Researcher: The target is an Impact N-terminal domain-containing protein from Mesomycoplasma.

Target sequence: MEKTITQEASFSFEIKKSRFISLSFIIKSEASFNFLIEKIKKDYKNATHIVFGICFSLYNCKFSDGNEPKGSAGKQIFHILHTQKIINSLIVIIRFINGGKLGLGLLQNSYKKAAQEVLKLSKINNLKIWFPYQIEIQIKNLPLILQVIKKNNCKIKKKEFFKTVKIEFECETDLDENFGFTFQKLKK

Starting binder: MREEIEAKYFREAREVQRANAGASPLELFPLLMEVFRRHLAELRRHGIPPRKPGEQYEPIEEQ

Folding the sequences together gives this model.
Amino acid sequence: MEKTITQEASFSFEIKKSRFISLSFIIKSEASFNFLIEKIKKDYKNATHIVFGICFSLYNCKFSDGNEPKGSAGKQIFHILHTQKIINSLIVIIRFINGGKLGLGLLQNSYKKAAQEVLKLSKINNLKIWFPYQIEIQIKNLPLILQVIKKNNCKIKKKEFFKTVKIEFECETDLDENFGFTFQKLKK
Amino acid sequence: MREEIEAKYFREAREVQRANAGASPLELFPLLMEVFRRHLAELRRHGIPPRKPGEQYEPIEEQ
């Protein structure tokens, strides 16, 4: 099941005269991500130790190693997000250097630590997906339908009363079970 | 000179975080980017290039 963060957070640590600062953001659209990233690229192109990773779905992820060696930074963020099935969650990491160099192994592990620790502070939960439905029933069946809706943690959006009752509602779970009724799944 | 400039902005980044404990990432990020901007500007004023590939090799992000 896909997950997402519910809190934006920051974390930092220092190792061998480098300071790693990680930030998490709730980003629900590629458009919002593009605006942020284009601003970073415009203002700090080719001169920054700013890396990121995000998945909009398990099949649409983006990352950048920035000025770090290939695969050492943003790719580590991507791997963590993808393996844990975390989407709509941007991790940005900034590195400040006060002399010295980190070996590649320590550099990769430092980026991993920064990403993992900020995710712990970000309160990861299952993604709540609402499935919209409608059904048309005879009024004598209304109490039973309302019971099914309540039992499945659904939210009624509209009720229309004619010779029959038309109910539009949305649920946190996909209604695959047969409750003696055929629910019509709506499109967004 | 590079070391002095790096040490200055390293400390400033630490101080920005300390002074803004409890700030959200949305509030903190611009402050850290301003520190970094000033770091790069000071390097440029002294004719010092940013760290090169091989020190912090520049990868190409996916876009």

Modeller: The structures are computed, and every effect on binding is a prediction drawn from them, not a measurement.

Researcher: The first trial changes the binder from A to Y at position 7. What happens?

Modeller: A7, in the first helix, only grazes target N98. The variant ranks lower, so the starting design remains the current lead. Y7 does rest against N98, which leaves the decline unexplained.

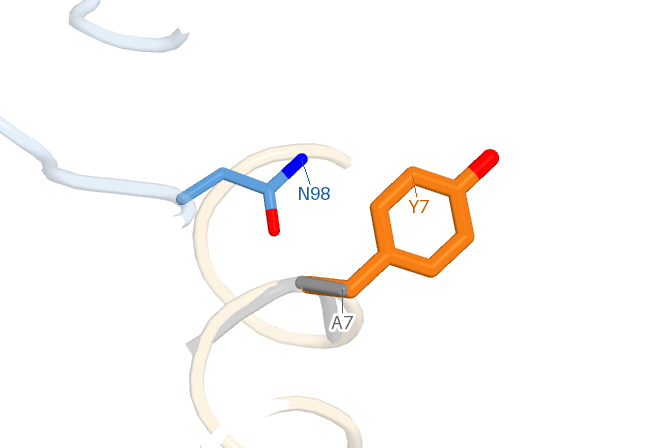
A to Y at position 7 beside target N98, with the old side chain gray, the new one orange and target residues blue. Here and below, any dashes link polar atoms that lie close in one sampled model; only those that persist from model to model count as bonds in the text.

Researcher: What about Y to E at position 57?

Modeller: Y57, in the loop after the second helix, lies against target P69. Predicted affinity is higher, and this becomes the current lead. The pose shifts, and E57 forms a salt bridge with target R95, hydrogen bonds to the backbone of L102 and G103, and touches L102 and L107. Binder R51 and P53 also reach target N67. A carboxylate probably suits this site because it can pair with arginine while accepting backbone hydrogen bonds.

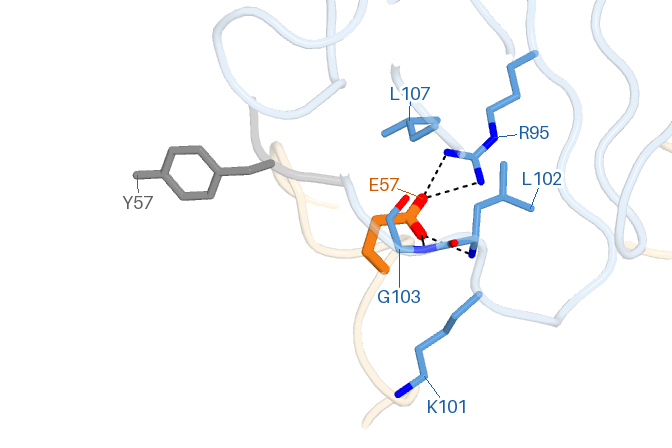
Y to E at position 57 near target R95, L102, G103 and L107, with the old binder overlaid on the new pose.

Researcher: And Q to D at position 17?

Modeller: Q17, in the first helix, hydrogen bonds to target S12 and R19 and leans on I21. The replacement is predicted to bind far worse and is dropped. D17 keeps the S12 bond and makes a salt bridge with R19, but loses I21. The binder moves, and its F10 and A13 lose target F96. The shorter side chain may gain its charge pair at the expense of the helix's packing.

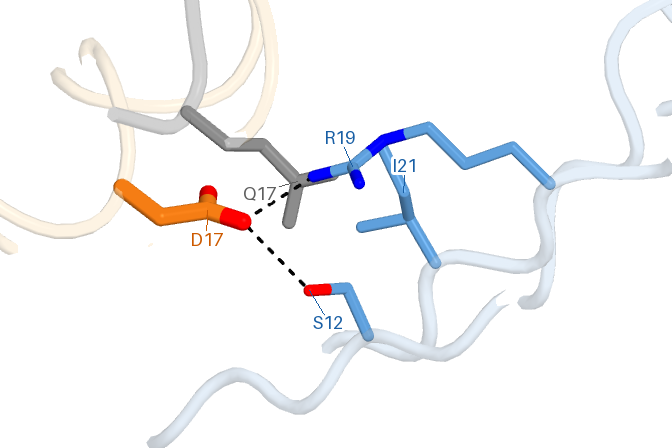
Q to D at position 17, with target S12, R19 and I21.

Researcher: How do M to V at position 33 and P to G at position 59 fare together?

Modeller: M33, in the second helix, sits against target Y44 and I50, while loop residue P59 brushes target K101. The pair outperforms the current lead in silico, and both are kept. V33 only skims target I40, Y44 and I50, G59 has no lasting contact, and binder F29 gains target L36. The smaller valine may let F29 settle in, but neither replacement can be credited alone.

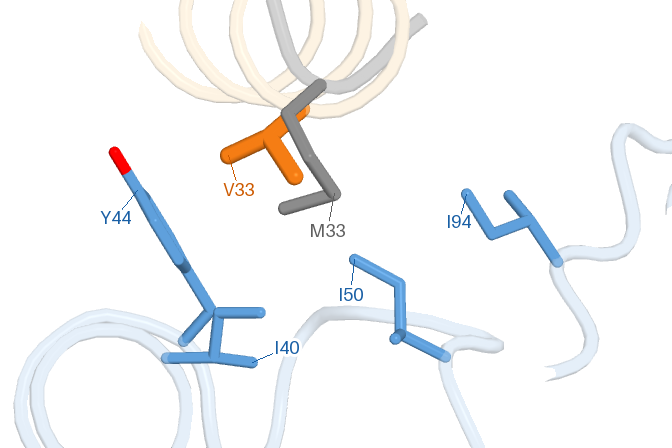
M to V at position 33, with target I40, Y44, I50 and I94.

Researcher: What does L to W at position 32 do?

Modeller: L32, in the second helix, nestles against target I21 and I94. The variant ranks far lower and is discarded. It has no reliable pose, so crowding by the large indole is only a guess.

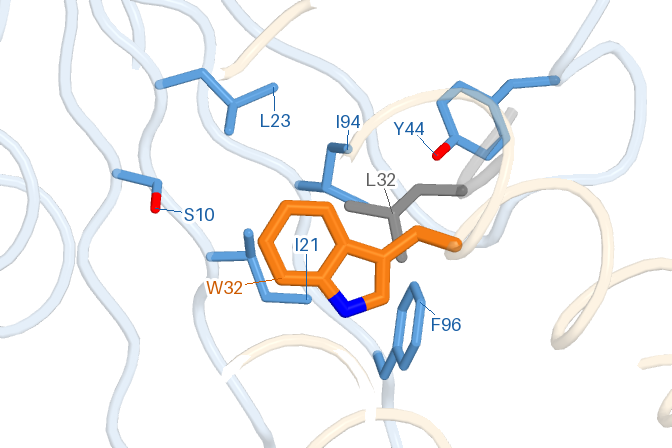
L to W at position 32, with target residues including I21, I94 and F96.

Researcher: And V to M at position 35?

Modeller: V35, on the same helix, contacts target F96. Predicted affinity is about the same, so valine stays. M35 also meets F96, and binder E57 picks up target P69 and K101. Either hydrophobic side chain seems adequate against the F96 ring.

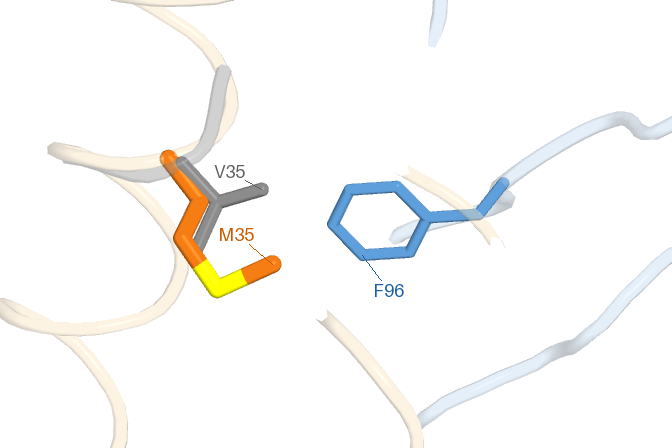
V to M at position 35, beside target F96.

Researcher: What about E to D at position 62?

Modeller: E62, near the binder's end, has no consistent partner on the target. The ranking hardly moves, and the current lead stands. D62 makes a backbone hydrogen bond with target K16, which apparently adds little.

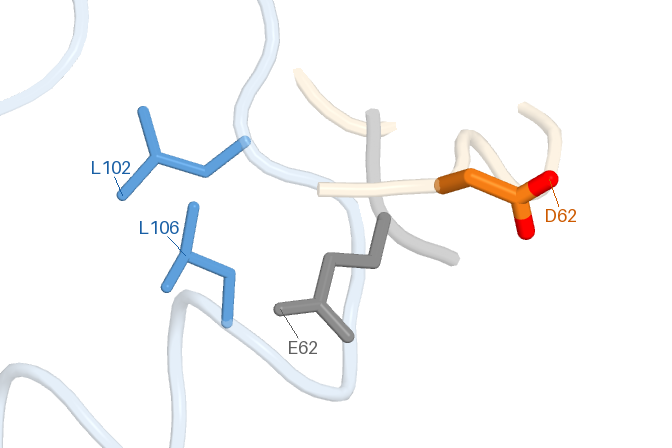
E to D at position 62, with target L102 and L106.

Researcher: Suppose L to V at position 26 comes with E to Q at position 61?

Modeller: L26, early in the second helix, rests on target F25, while loop residue E61 makes no stable contact. Predicted affinity is much lower, and neither is kept. V26 still touches F25 and Q61 stays free, but the pose shifts. Binder R51, Q56 and E57 lose interactions with target N67, I97 and L102, respectively. That loosened loop may explain the drop, though the responsible replacement is unclear.

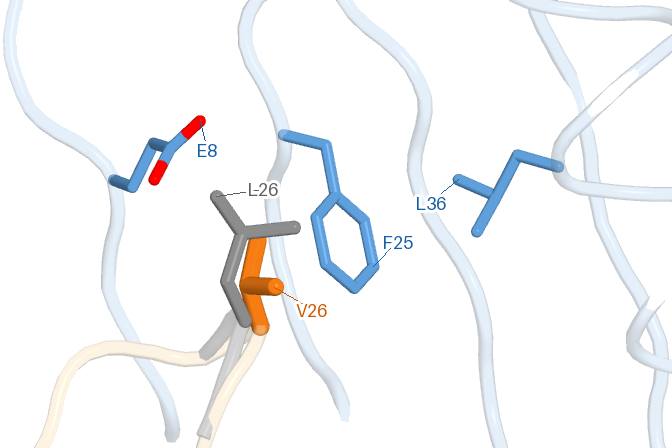
L to V at position 26, with target E8, F25 and L36.

Researcher: How does E to I at position 6 fare?

Modeller: In the current lead, E6 on the first helix lightly touches target I97 and G99. The replacement underperforms in silico and is set aside. I6 lies against target N98 instead, and the contacts offer no clear reason for the loss.

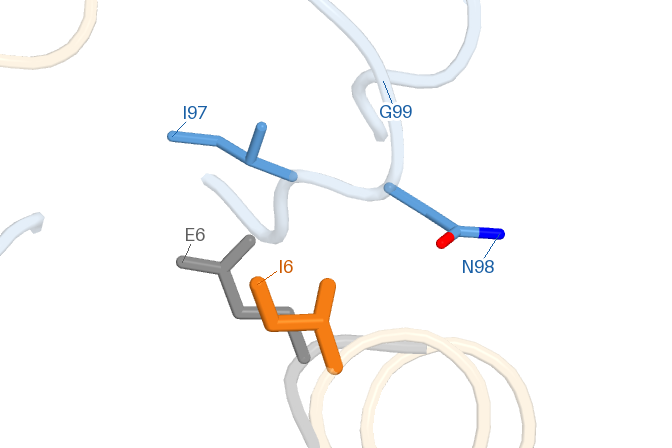
E to I at position 6, with target I97, N98 and G99.

Researcher: What about F to I at position 36, together with E to L at position 62?

Modeller: F36, in the second helix, fits against target T48, H49 and F96, while E62 has no regular contact. This design is predicted to bind far worse and is dropped. It cannot be placed on the target with confidence. Losing the aromatic ring is the likelier cause, but the trial does not separate the two.

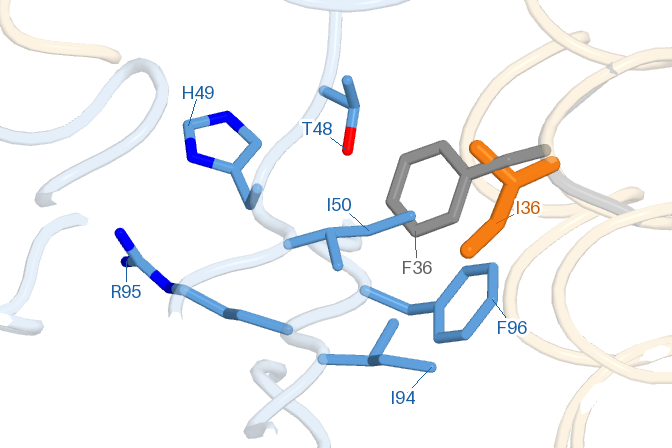
F to I at position 36 near target T48, H49 and F96, with the variant overlaid on the earlier pose.

Researcher: And V to W at position 33?

Modeller: V33 makes only glancing contact with target I40, Y44 and I50. Tryptophan ranks far lower, so valine stays. W33 presses against Y44 and I50, while binder F29 loses target L36 and binder F36 loses target T48. As the earlier methionine also suggests, bulk here may keep neighbouring residues from seating fully.

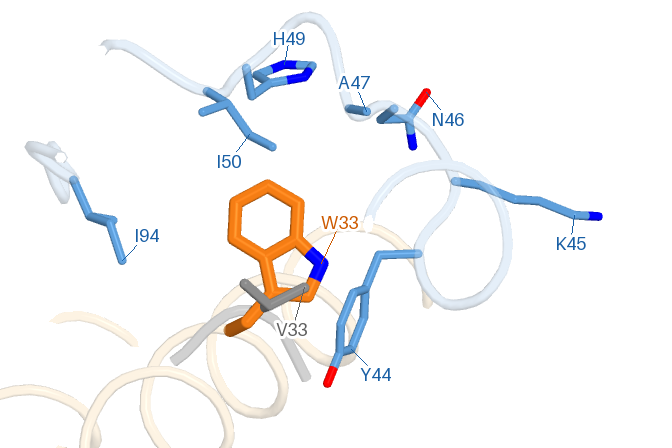
V to W at position 33, with target residues including Y44 and I50.

Researcher: What happens with E to D at position 57?

Modeller: E57 pairs with target R95, bonds to the backbone of L102 and G103, and touches L102 and L107. Predicted binding is essentially unchanged, and glutamate is retained. D57 keeps the salt bridge and bonds to both backbone partners, though it sits near the like charge of target E68, and binder G54 loses its bond to target N67. The shared carboxylate seems to matter more than length.

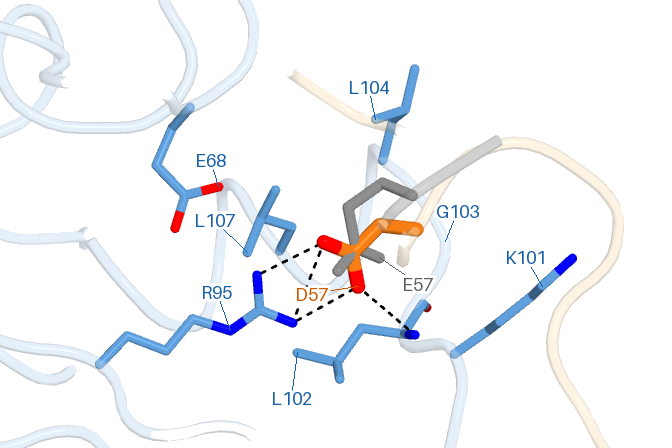
E to D at position 57, with target E68, R95, L102, G103 and L107.

Researcher: How about L to I at position 26 with E to K at position 61?

Modeller: L26 contacts target F25, and E61 has no steady partner. The pair ranks about level with the current lead and is not adopted. I26 keeps the F25 contact, and K61 remains unengaged. Isoleucine may preserve bulk that valine lacked, although the different residues at position 61 cloud that comparison.

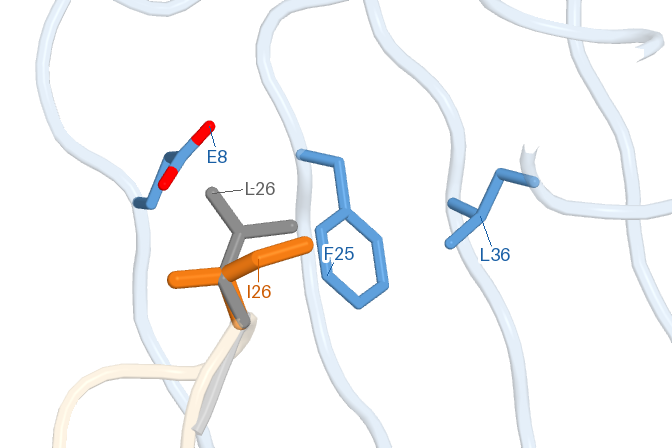
L to I at position 26, with target E8, F25 and L36.

Researcher: And L to N at position 40?

Modeller: L40, in the second helix, touches target A47. Predicted affinity is similar, so leucine stays. N40 instead lies against target N46 and hydrogen bonds to its backbone, plausibly an even trade of nonpolar for polar contact.

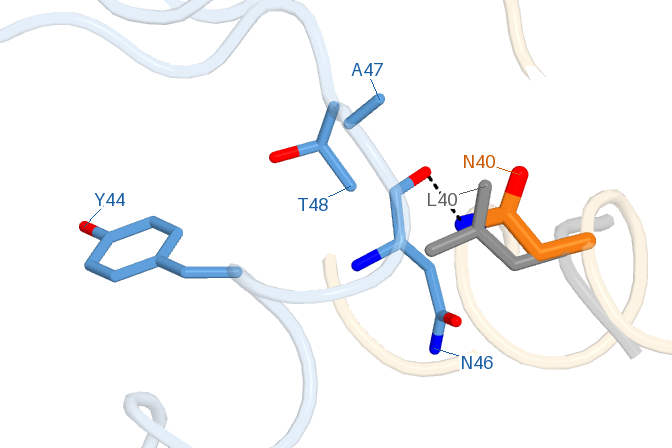
L to N at position 40, with target Y44, N46, A47 and T48.

Researcher: What does K to L at position 52 do?

Modeller: K52, in the binder's loop, just reaches target N67. The variant underperforms badly in silico and is rejected. No dependable pose emerges, and the lysine's slight contact does not explain so large an effect.

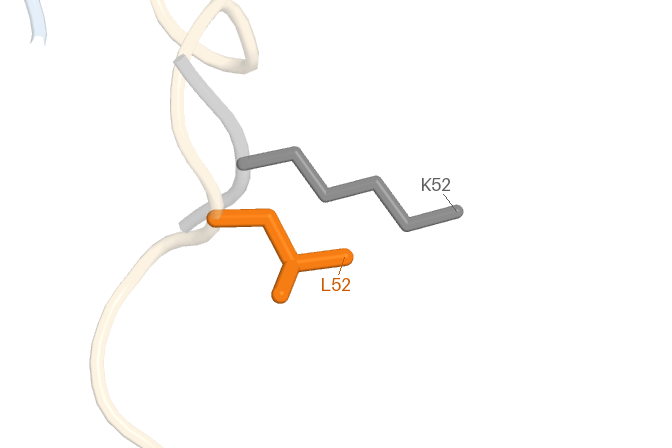
K to L at position 52, with no target residue near enough to draw.

Researcher: And R to K at position 51?

Modeller: R51, in the same loop, has a backbone hydrogen bond with target N67. The variant is predicted to bind better and becomes the current lead. K51 keeps that bond, and binder E57 gains target P69 and K101. Lysine may let the loop settle, but those same gains brought no benefit with M35, so the reason is uncertain.

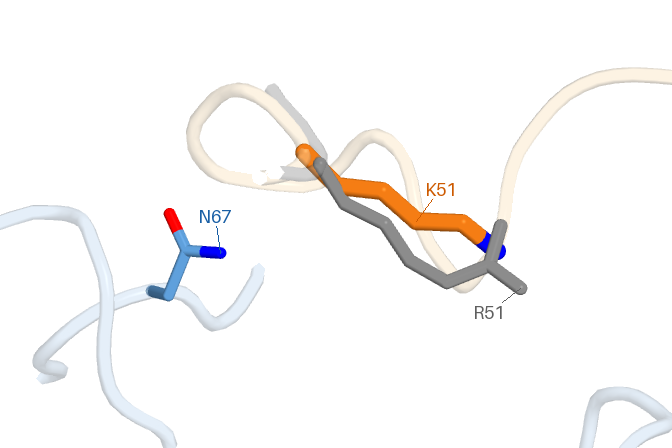
R to K at position 51, beside target N67.

Researcher: What about P to I at position 25?

Modeller: P25, near the start of the second helix, tucks against target E8, A9, L23 and F25. Predicted affinity is far lower, so proline stays. The variant has no trustworthy pose. Proline's compact ring may both fit this patch and help start the helix.

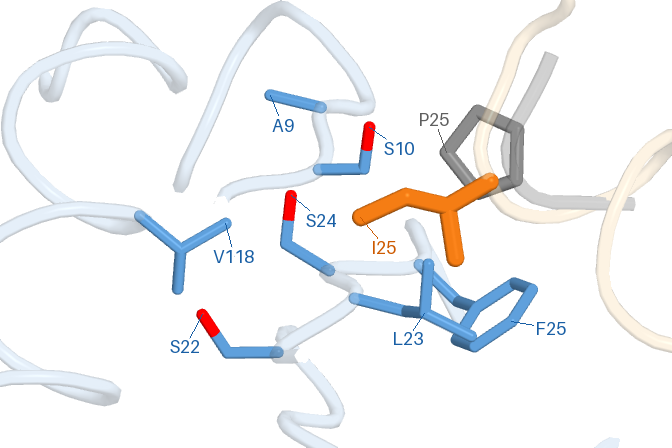
P to I at position 25 near target A9, L23 and F25, with the variant overlaid on the earlier pose.

Researcher: Which design is best overall?

Modeller: It carries M to V at position 33, R to K at position 51, Y to E at position 57 and P to G at position 59. It ranks far higher than the start, with a confidently predicted interface.

Final binder: MREEIEAKYFREAREVQRANAGASPLELFPLLVEVFRRHLAELRRHGIPPKKPGEQEEGIEEQ

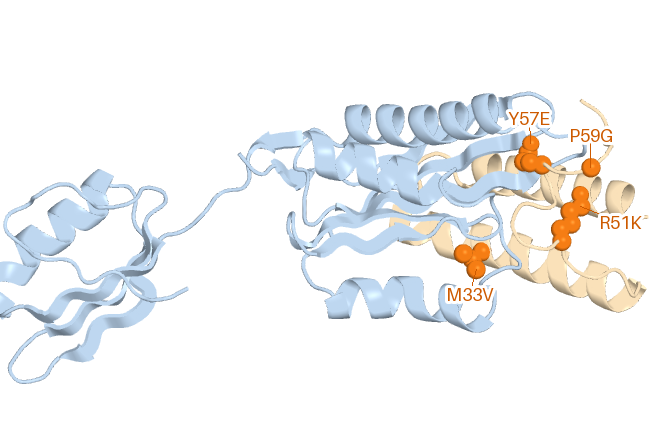
The whole final complex, with the target pale blue, the binder pale orange and side chains that differ from the start as orange spheres.

Researcher: What does this target want from a binder?

Modeller: The predictions favor a hydrophobic helical face, with binder P25, L26, F29, L32 and F36 covering target I21, L23, F25, I94 and F96. Binder F10 and R14 add packing and a salt bridge, though they, like F29, are untested. The favored side chains are glutamine at 17 for hydrogen bonding and packing, proline at 25, leucine at 32, and probably a leucine-sized residue at 26, a small one at 33 and an aromatic at 36. Position 35 tolerates methionine, and 40 asparagine.

In the binder's loop, the predictions favor lysines at 51 and 52 and an acid at 57, facing target R95 and the backbone of L102 and G103. They disfavor tryptophan at 32 or 33, aspartate at 17, isoleucine at 25, and the hydrophobic replacements tried at the lightly touching positions 6, 7 and 52.